The target was a bacterial methylated-DNA--protein-cysteine methyltransferase.

Target sequence: MIPTLFYTTTSSPLGGITLVASEKGLAGLYLEGQKHWPKDAHLWLRQDDTTRFDPALHALAKYFMGKRLDFDLPLDLVTGTAFQQQVWQALQEIPAGQTWTYGQLAERLGTPAAVRAIGAAVGRNPLSIIIPCHRVIGSSGSLTGYAGGLERKQWLLEHEGVTLPMS

Starting minibinder sequence: MSDDELEDFLLEMGRRLAERINATDDPETRRLLQELFVRIKEFYRRLSRAESEEERRREAEEFEEYLRRAGRRIEEEERRARRQ

Backbone model:
Amino acid sequence: MIPTLFYTTTSSPLGGITLVASEKGLAGLYLEGQKHWPKDAHLWLRQDDTTRFDPALHALAKYFMGKRLDFDLPLDLVTGTAFQQQVWQALQEIPAGQTWTYGQLAERLGTPAAVRAIGAAVGRNPLSIIIPCHRVIGSSGSLTGYAGGLERKQWLLEHEGVTLPMS
Amino acid sequence: MSDDELEDFLLEMGRRLAERINATDDPETRRLLQELFVRIKEFYRRLSRAESEEERRREAEEFEEYLRRAGRRIEEEERRARRQ
């Protein structure tokens, strides 16, 4: 059964943001122009004049002003496989101001041999910023990749107080 | 002004700046707006950490002065960009 999805848009220092929700909770946050935009986005129902998105919009405003750097919002991860959902849930354990390596994430998940599969799941995160895949970096401290682009990843990490080495 | 009213005011300023940042086609105007966004964030942080009323007043006075200069600079750049 595929739930009905609703969406709205808002502005941010990182460009336009599209928020997606089901009746169960927030199902997506997509940065303008990012990779892995859902193919079924044309089916989403626009809702700009309801209270559905108010908690997420308020939390994002606080995030970008630096008041609160972590989120506590109901999420609906129905679009992910069981494996993807486990990865995305583990990402939420990384506190603002910290980073984990992909290897550390694999160890947390108890599947150190699955680092490539974990990396792929991280890249398919449906809730940019709220599920903090930007907090996962390479073992050398390199940013490696981000669906929203490395400039946005750097911005988010610096915004959260992470000092990044060059190269 | 209460702490809640100040927070609402600063969040609304940030929201309106983000709209302007996303809407402008002029790179220099965008840069100036982004600088202002960062400065408002820093003001909010410093004000939240201030330990005395005198310190809060000093931060507010410095911020107001900055806003006037930044506002004038942004208006000048927007006017210049429209003449092109």

All structures and binding effects described here were predicted by computation, and none was measured.

## Variant 1: I40L and Y44M

Both swaps lay in the binder's second helix, where Ile40 packed against target Met65 and Tyr44 against Met65 and Lys67. The variant ranked higher than the starting design, and both swaps were kept. Leu40 and Met44 had the same partners as their predecessors, so the contacts did not explain the gain, although more flexible side chains may have fitted better around Met65.

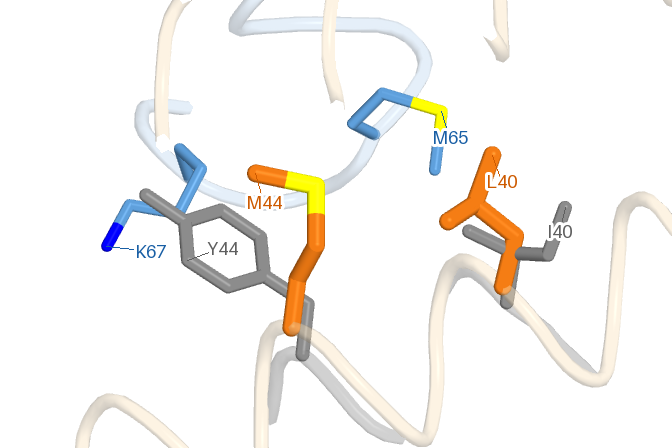
I40L and Y44M beside target Met65 and Lys67, with old side chains in gray, new ones in orange and target residues in blue. The close-ups each come from a single predicted structure, whose polar contacts are dashed; only those that persist from model to model count as bonds in the text.

## Variant 2: L11Q and F37W

Leu11, in the first helix, lay against target Ala61, Lys62 and Met65, while Phe37, in the second, touched Pro13, Phe64 and Met65. Swapping both was predicted to impair binding severely, and the binder could not be placed reliably. Glutamine may have been too polar for this patch, or tryptophan too large.

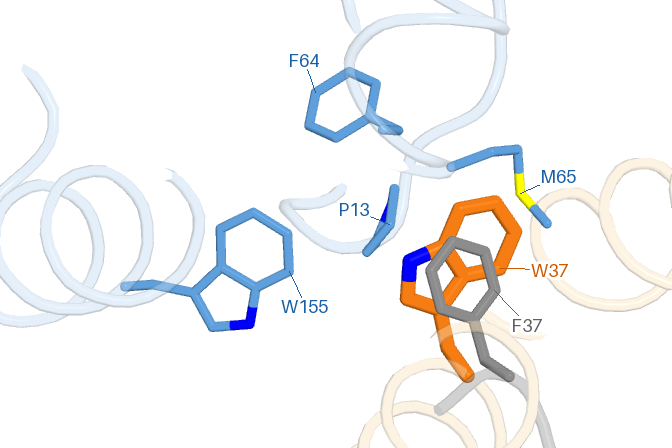
F37W with target Pro13, Phe64, Met65 and Trp155.

## Variant 3: E7G and R15Q

In the first helix, Glu7 formed a salt bridge with target Lys67, and Arg15 grazed Thr10. The variant ranked about level with the best design so far and was not kept. Gln15 hydrogen-bonded to Thr10 and the Ser11 backbone, while Gly7 gave up the salt bridge, so gain and loss may have cancelled.

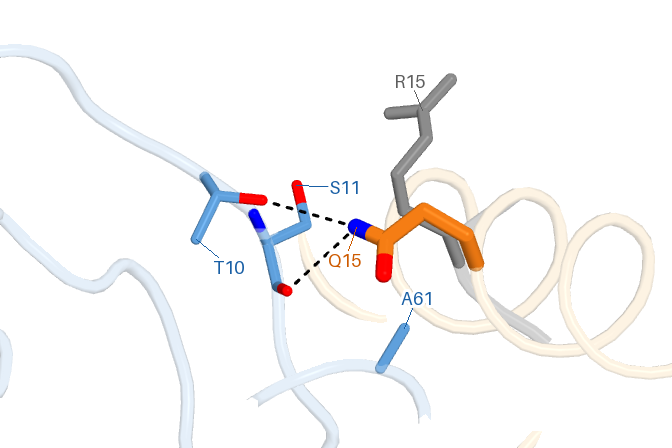
R15Q with target Thr10, Ser11 and Ala61.

## Variant 4: N22S, Q34M, E53P and R72A

Asn22, in the first helix, hydrogen-bonded to the backbone of target Ser12 and rested on Gly15. Gln34, Glu53 and Arg72 had no stable contact with the target. This combination was inferior by the score. Met34 reached Pro13, but the shorter Ser22 kept only the hydrogen bond, and binder Leu11 lost Ala61. The reduced packing, or a proline disturbing the third helix, could have been responsible.

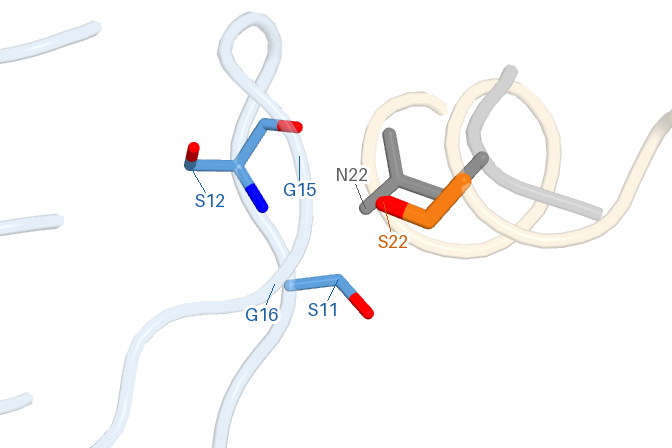
N22S with target Ser11, Ser12, Gly15 and Gly16.

## Variant 5: G14V and N22S

The swap of Asn22, the partner of target Ser12 and Gly15, was now paired with one at Gly14, which brushed Met65 from the first helix. The variant ranked far lower, with no dependable binding pose. Since Ser22 had allowed a pose before, valine was the likelier cause, perhaps by crowding Met65.

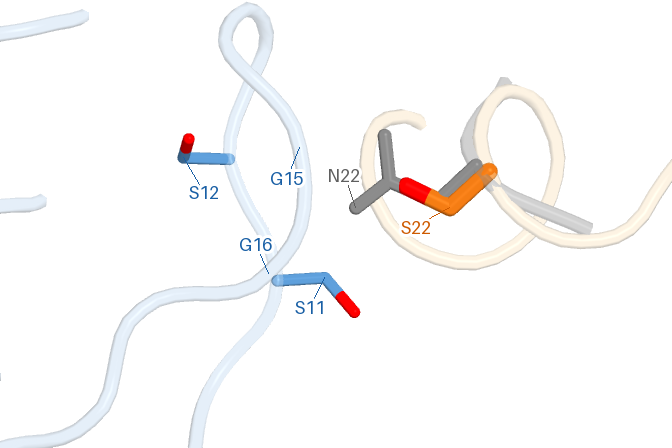
N22S beside target Ser11, Ser12, Gly15 and Gly16.

## Variant 6: L11I, G14D, A18R and K41R

Leu11 touched target Ala61, Lys62 and Met65, Gly14 skimmed Met65, and Ala18 sat against Ser11 and Ser12. From the second helix, Lys41 packed on Met65 and His159 and hydrogen-bonded to the latter. The four swaps were predicted to impair binding greatly, leaving the pose uncertain. Larger, charged residues plausibly did not fit where glycine and alanine had been, although no swap was isolated.

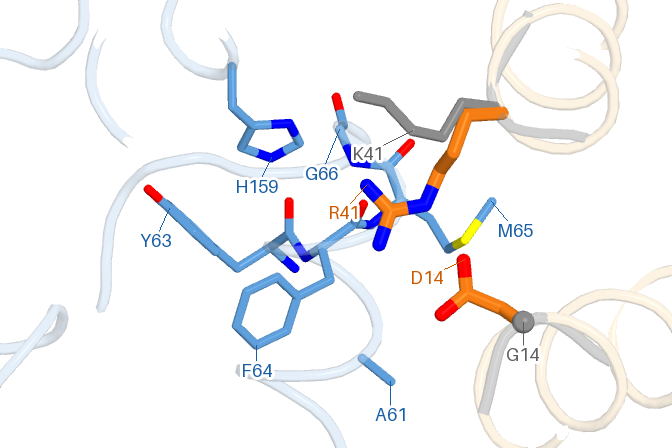
G14D and K41R, overlaid on the earlier design's pose, near target Ala61, Phe64, Met65 and His159.

## Variant 7: E19D, R30K, E35R and K41M

Glu19 rested on target Ser11, and Lys41 engaged Met65 and His159, whereas Arg30 and Glu35 made no lasting contact. By the score this variant was far inferior, and no trustworthy pose emerged. One possible reason was that methionine lacks the amino group with which lysine had bonded to His159.

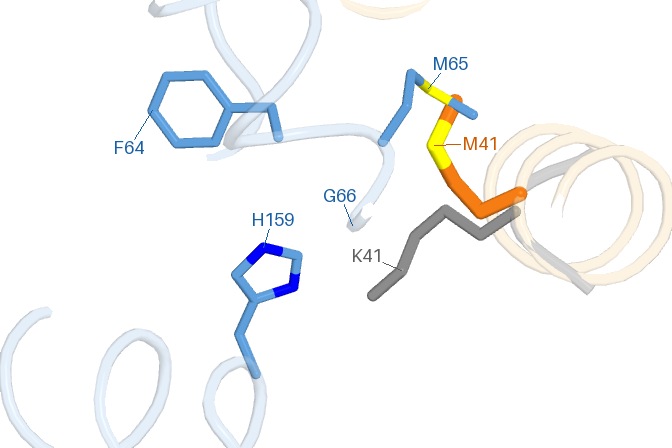
K41M, overlaid on the earlier design's pose, near target Phe64, Met65, Gly66 and His159.

## Variant 8: M1P, N22D, L40G and E54A

Of the four residues replaced, only two regularly met the target: Asn22 at Ser12 and Gly15, and Leu40 at Met65. The result ranked much lower. Gly40 hardly reached Met65. Asp22 hydrogen-bonded to Ser11 but lost both earlier partners and brought a negative charge close to target Glu32. That repulsion was a likely contributor, as was losing the amide that could donate a hydrogen bond to the Ser12 backbone.

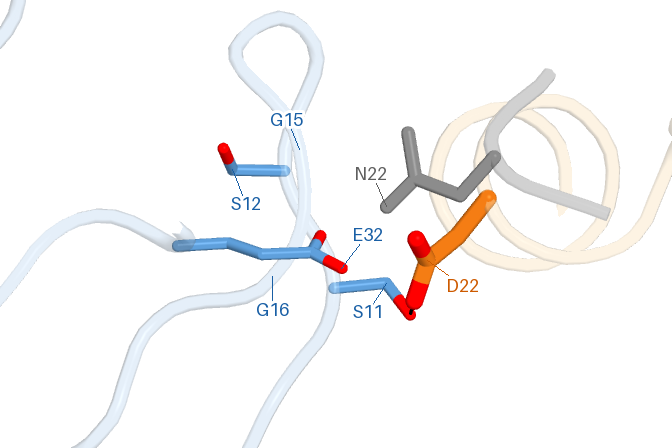
N22D with target Ser11, Ser12, Gly15 and Glu32.

## Variant 9: Q34M

Gln34, in the second helix, had no consistent partner on the target. Its swap alone was predicted to improve binding and was carried forward. Met34 packed against Pro13, probably extending the nonpolar surface that binder Phe37 already covered, and binder Asn22 regained packing on Ser11. In variant 4, the accompanying swaps had apparently masked this benefit.

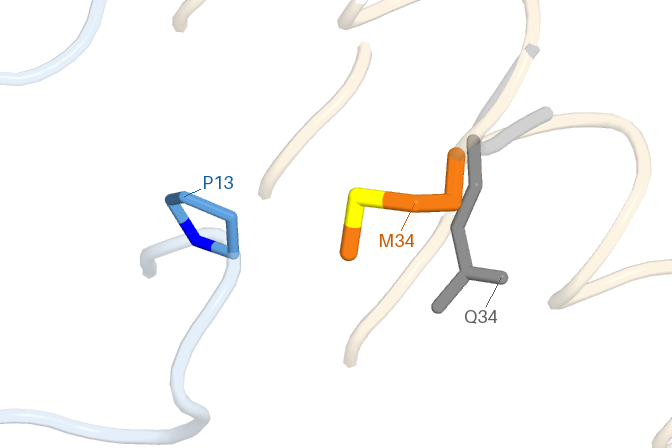
Q34M with target Pro13.

## Variant 10: D3L, L10V, R15Q and S48Q

Asp3 and Arg15 had no regular target contact in the best design so far. Leu10, in the first helix, only grazed Met65, and Ser48, in the second, only grazed Lys67. The variant was superior by the score, and all four swaps were kept.

Val10 packed on Met65, Gln48 lay against Lys67, and Gln15 again bonded to Thr10 and the Ser11 backbone. Leu3 stayed out of contact, and binder Met44 lost Met65. Firmer contacts at the margins probably helped, but no single swap could be credited.

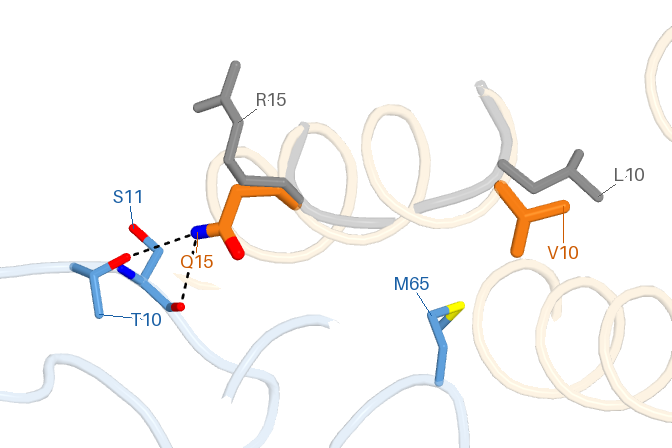
L10V and R15Q with target Thr10, Ser11 and Met65.

## Variant 11: L11F and Q48D

Leu11 now touched target Lys62 and Met65, and Gln48 touched Lys67. Their replacement ranked lower. Phe11 additionally reached Ala61 and Lys67, and Asp48 formed a salt bridge with Lys67, so the contacts did not account for the decline. The ring may have fitted awkwardly, and exposed salt bridges often gain little because water competes for both charges.

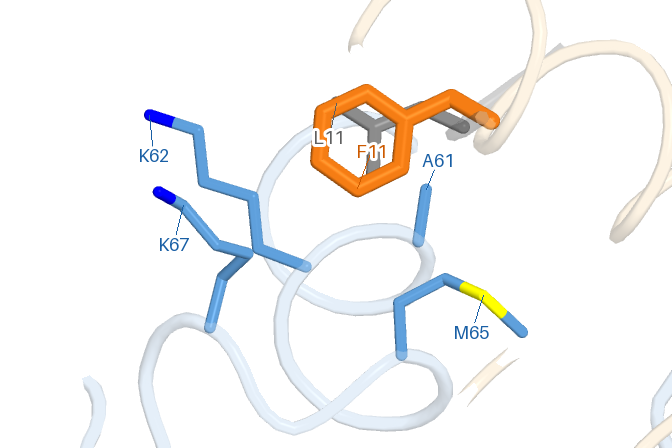
L11F with target Ala61, Lys62, Met65 and Lys67.

## Variant 12: A18V and E19D

In the first helix, Ala18 met target Ser11 and Ser12, and Glu19 met Ser11. The pair of swaps was predicted to impair binding. Val18 added Pro13 and Asp19 hydrogen-bonded to Ser11, but binder Gln15 lost its bond to Thr10 and Asn22 its bond to Ser11. The bulkier valine may have shifted the helix, or aspartate may have competed for Ser11.

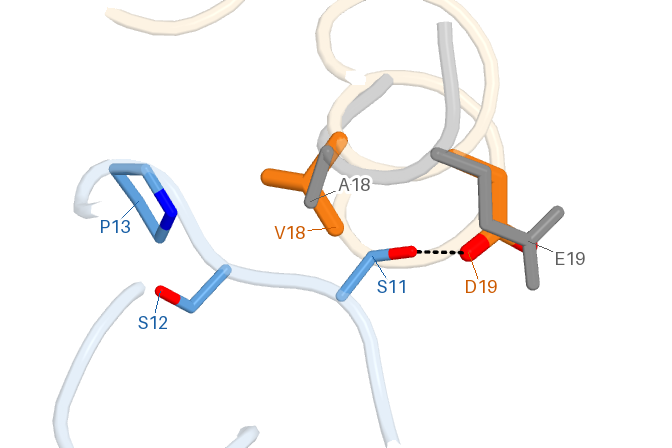
A18V and E19D with target Ser11, Ser12 and Pro13.

## Variant 13: L40G

Leu40 packed against target Met65. Removing its side chain left the ranking essentially unchanged, and leucine was retained. Gly40 scarcely touched Met65, but binder Met44 regained contact with it and may have compensated. This suggested that the large drop in variant 8 came mainly from other swaps.

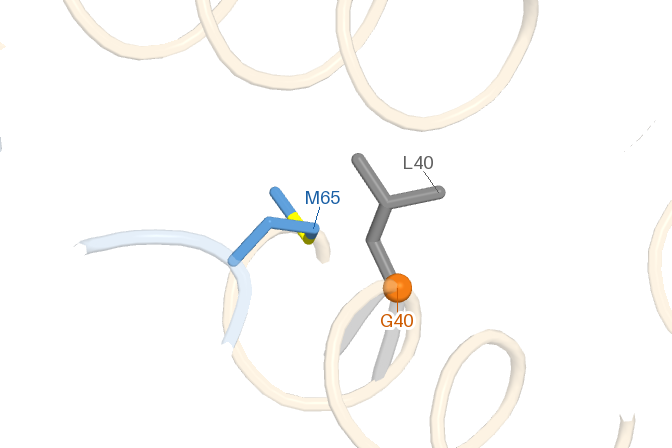
L40G with target Met65.

## Variant 14: V10I, L11Y, E19M and N22Y

Along the first helix, Val10 touched target Met65, Leu11 touched Lys62 and Met65, and Glu19 touched Ser11. Asn22 bonded to Ser11 and the Ser12 backbone and packed against Ser11 and Gly15. This variant proved far inferior by the score and had no credible pose. Either tyrosine could have been too bulky, and Tyr22 also removed the amide that had gripped the target.

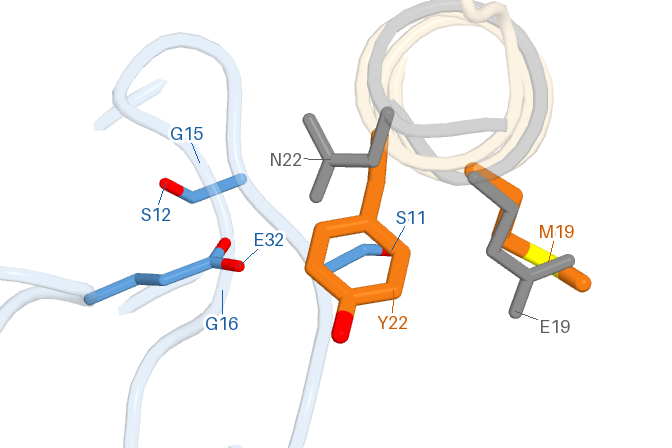
E19M and N22Y with target Ser11, Ser12, Gly15 and Glu32.

## Variant 15: L11I

Leu11, the partner of target Lys62 and Met65, was swapped for its isomer. Predicted binding hardly changed, and the swap was not adopted. Ile11 kept Met65 and traded Lys62 for Ala61, while binder Gln48 lost Lys67. Either aliphatic shape seemed acceptable, making L11I an unlikely cause of the drop in variant 6.

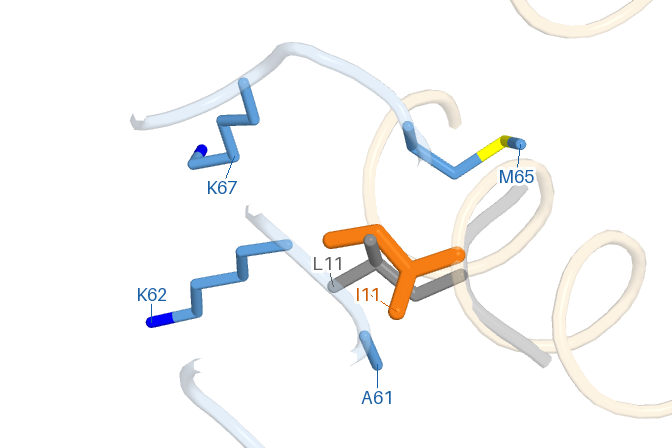
L11I with target Ala61, Lys62, Met65 and Lys67.

## Variant 16: V10F

Val10 lay against target Met65. With phenylalanine there, the design ranked lower. The ring made only glancing contact with Met65. Binder Met44 and Gln48 both lost Lys67, although Met44 gained Met65 and Met34 gained Trp155. The larger residue seemed to shift the interface without packing well itself.

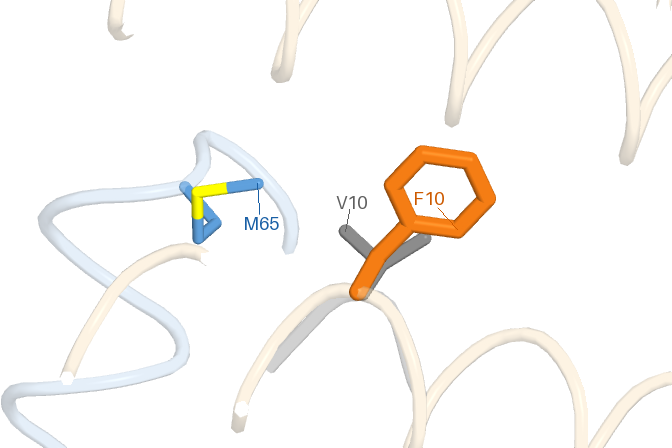
V10F with target Met65.

## Variant 17: E19R

Glu19 packed against target Ser11. Reversing its charge gave a variant about equal by the score, which was not kept. Arg19 also packed on Ser11, suggesting that charge mattered little there. Binder Gln15 exchanged both hydrogen bonds for contact with Ala61, so those bonds appeared replaceable.

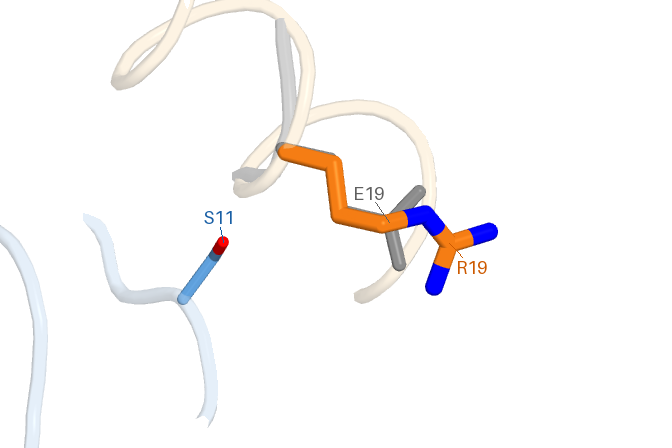
E19R with target Ser11.

## The resulting design

Variant 10 was the best overall, carrying D3L, L10V, R15Q, Q34M, I40L, Y44M and S48Q. It ranked far higher than the start, and its interface was predicted with confidence.

Final sequence: MSLDELEDFVLEMGQRLAERINATDDPETRRLLMELFVRLKEFMRRLQRAESEEERRREAEEFEEYLRRAGRRIEEEERRARRQ

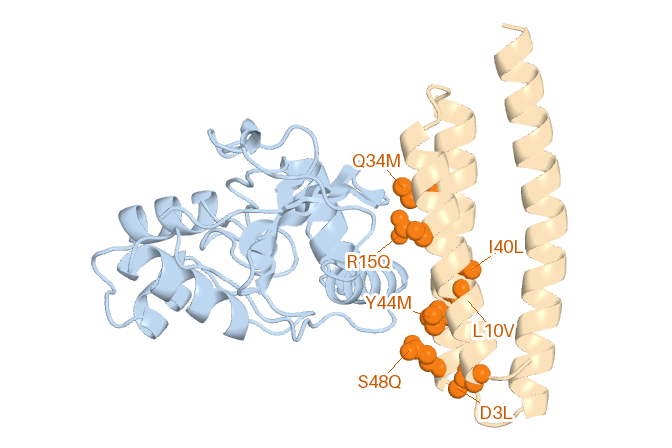
The final complex, with the target in pale blue, the binder in pale orange and the side chains changed from the start as orange spheres.

The predictions favored nonpolar packing around target Met65 and Pro13. On the binder, this meant a compact valine at position 10, leucine or isoleucine at 11, methionine at 34 and phenylalanine at 37, with Leu40 more dispensable. Small Gly14 and Ala18 appeared to let the first helix approach closely.

At the edges, the favored design used Asn22 to bond with target Ser11 and Ser12, and Lys41 to bond with His159. Binder Glu7, Met44 and Gln48 surrounded target Lys67, Gln15 reached Thr10 and Ser11, and position 19 accepted either charge.

The predictions disfavored phenylalanine at binder position 10. On less certain evidence from combined swaps, they also argued against aromatic or polar residues at 11, larger residues at 14, 18 or 37, replacing Asn22 or Lys41, and placing negative charge near target Glu32.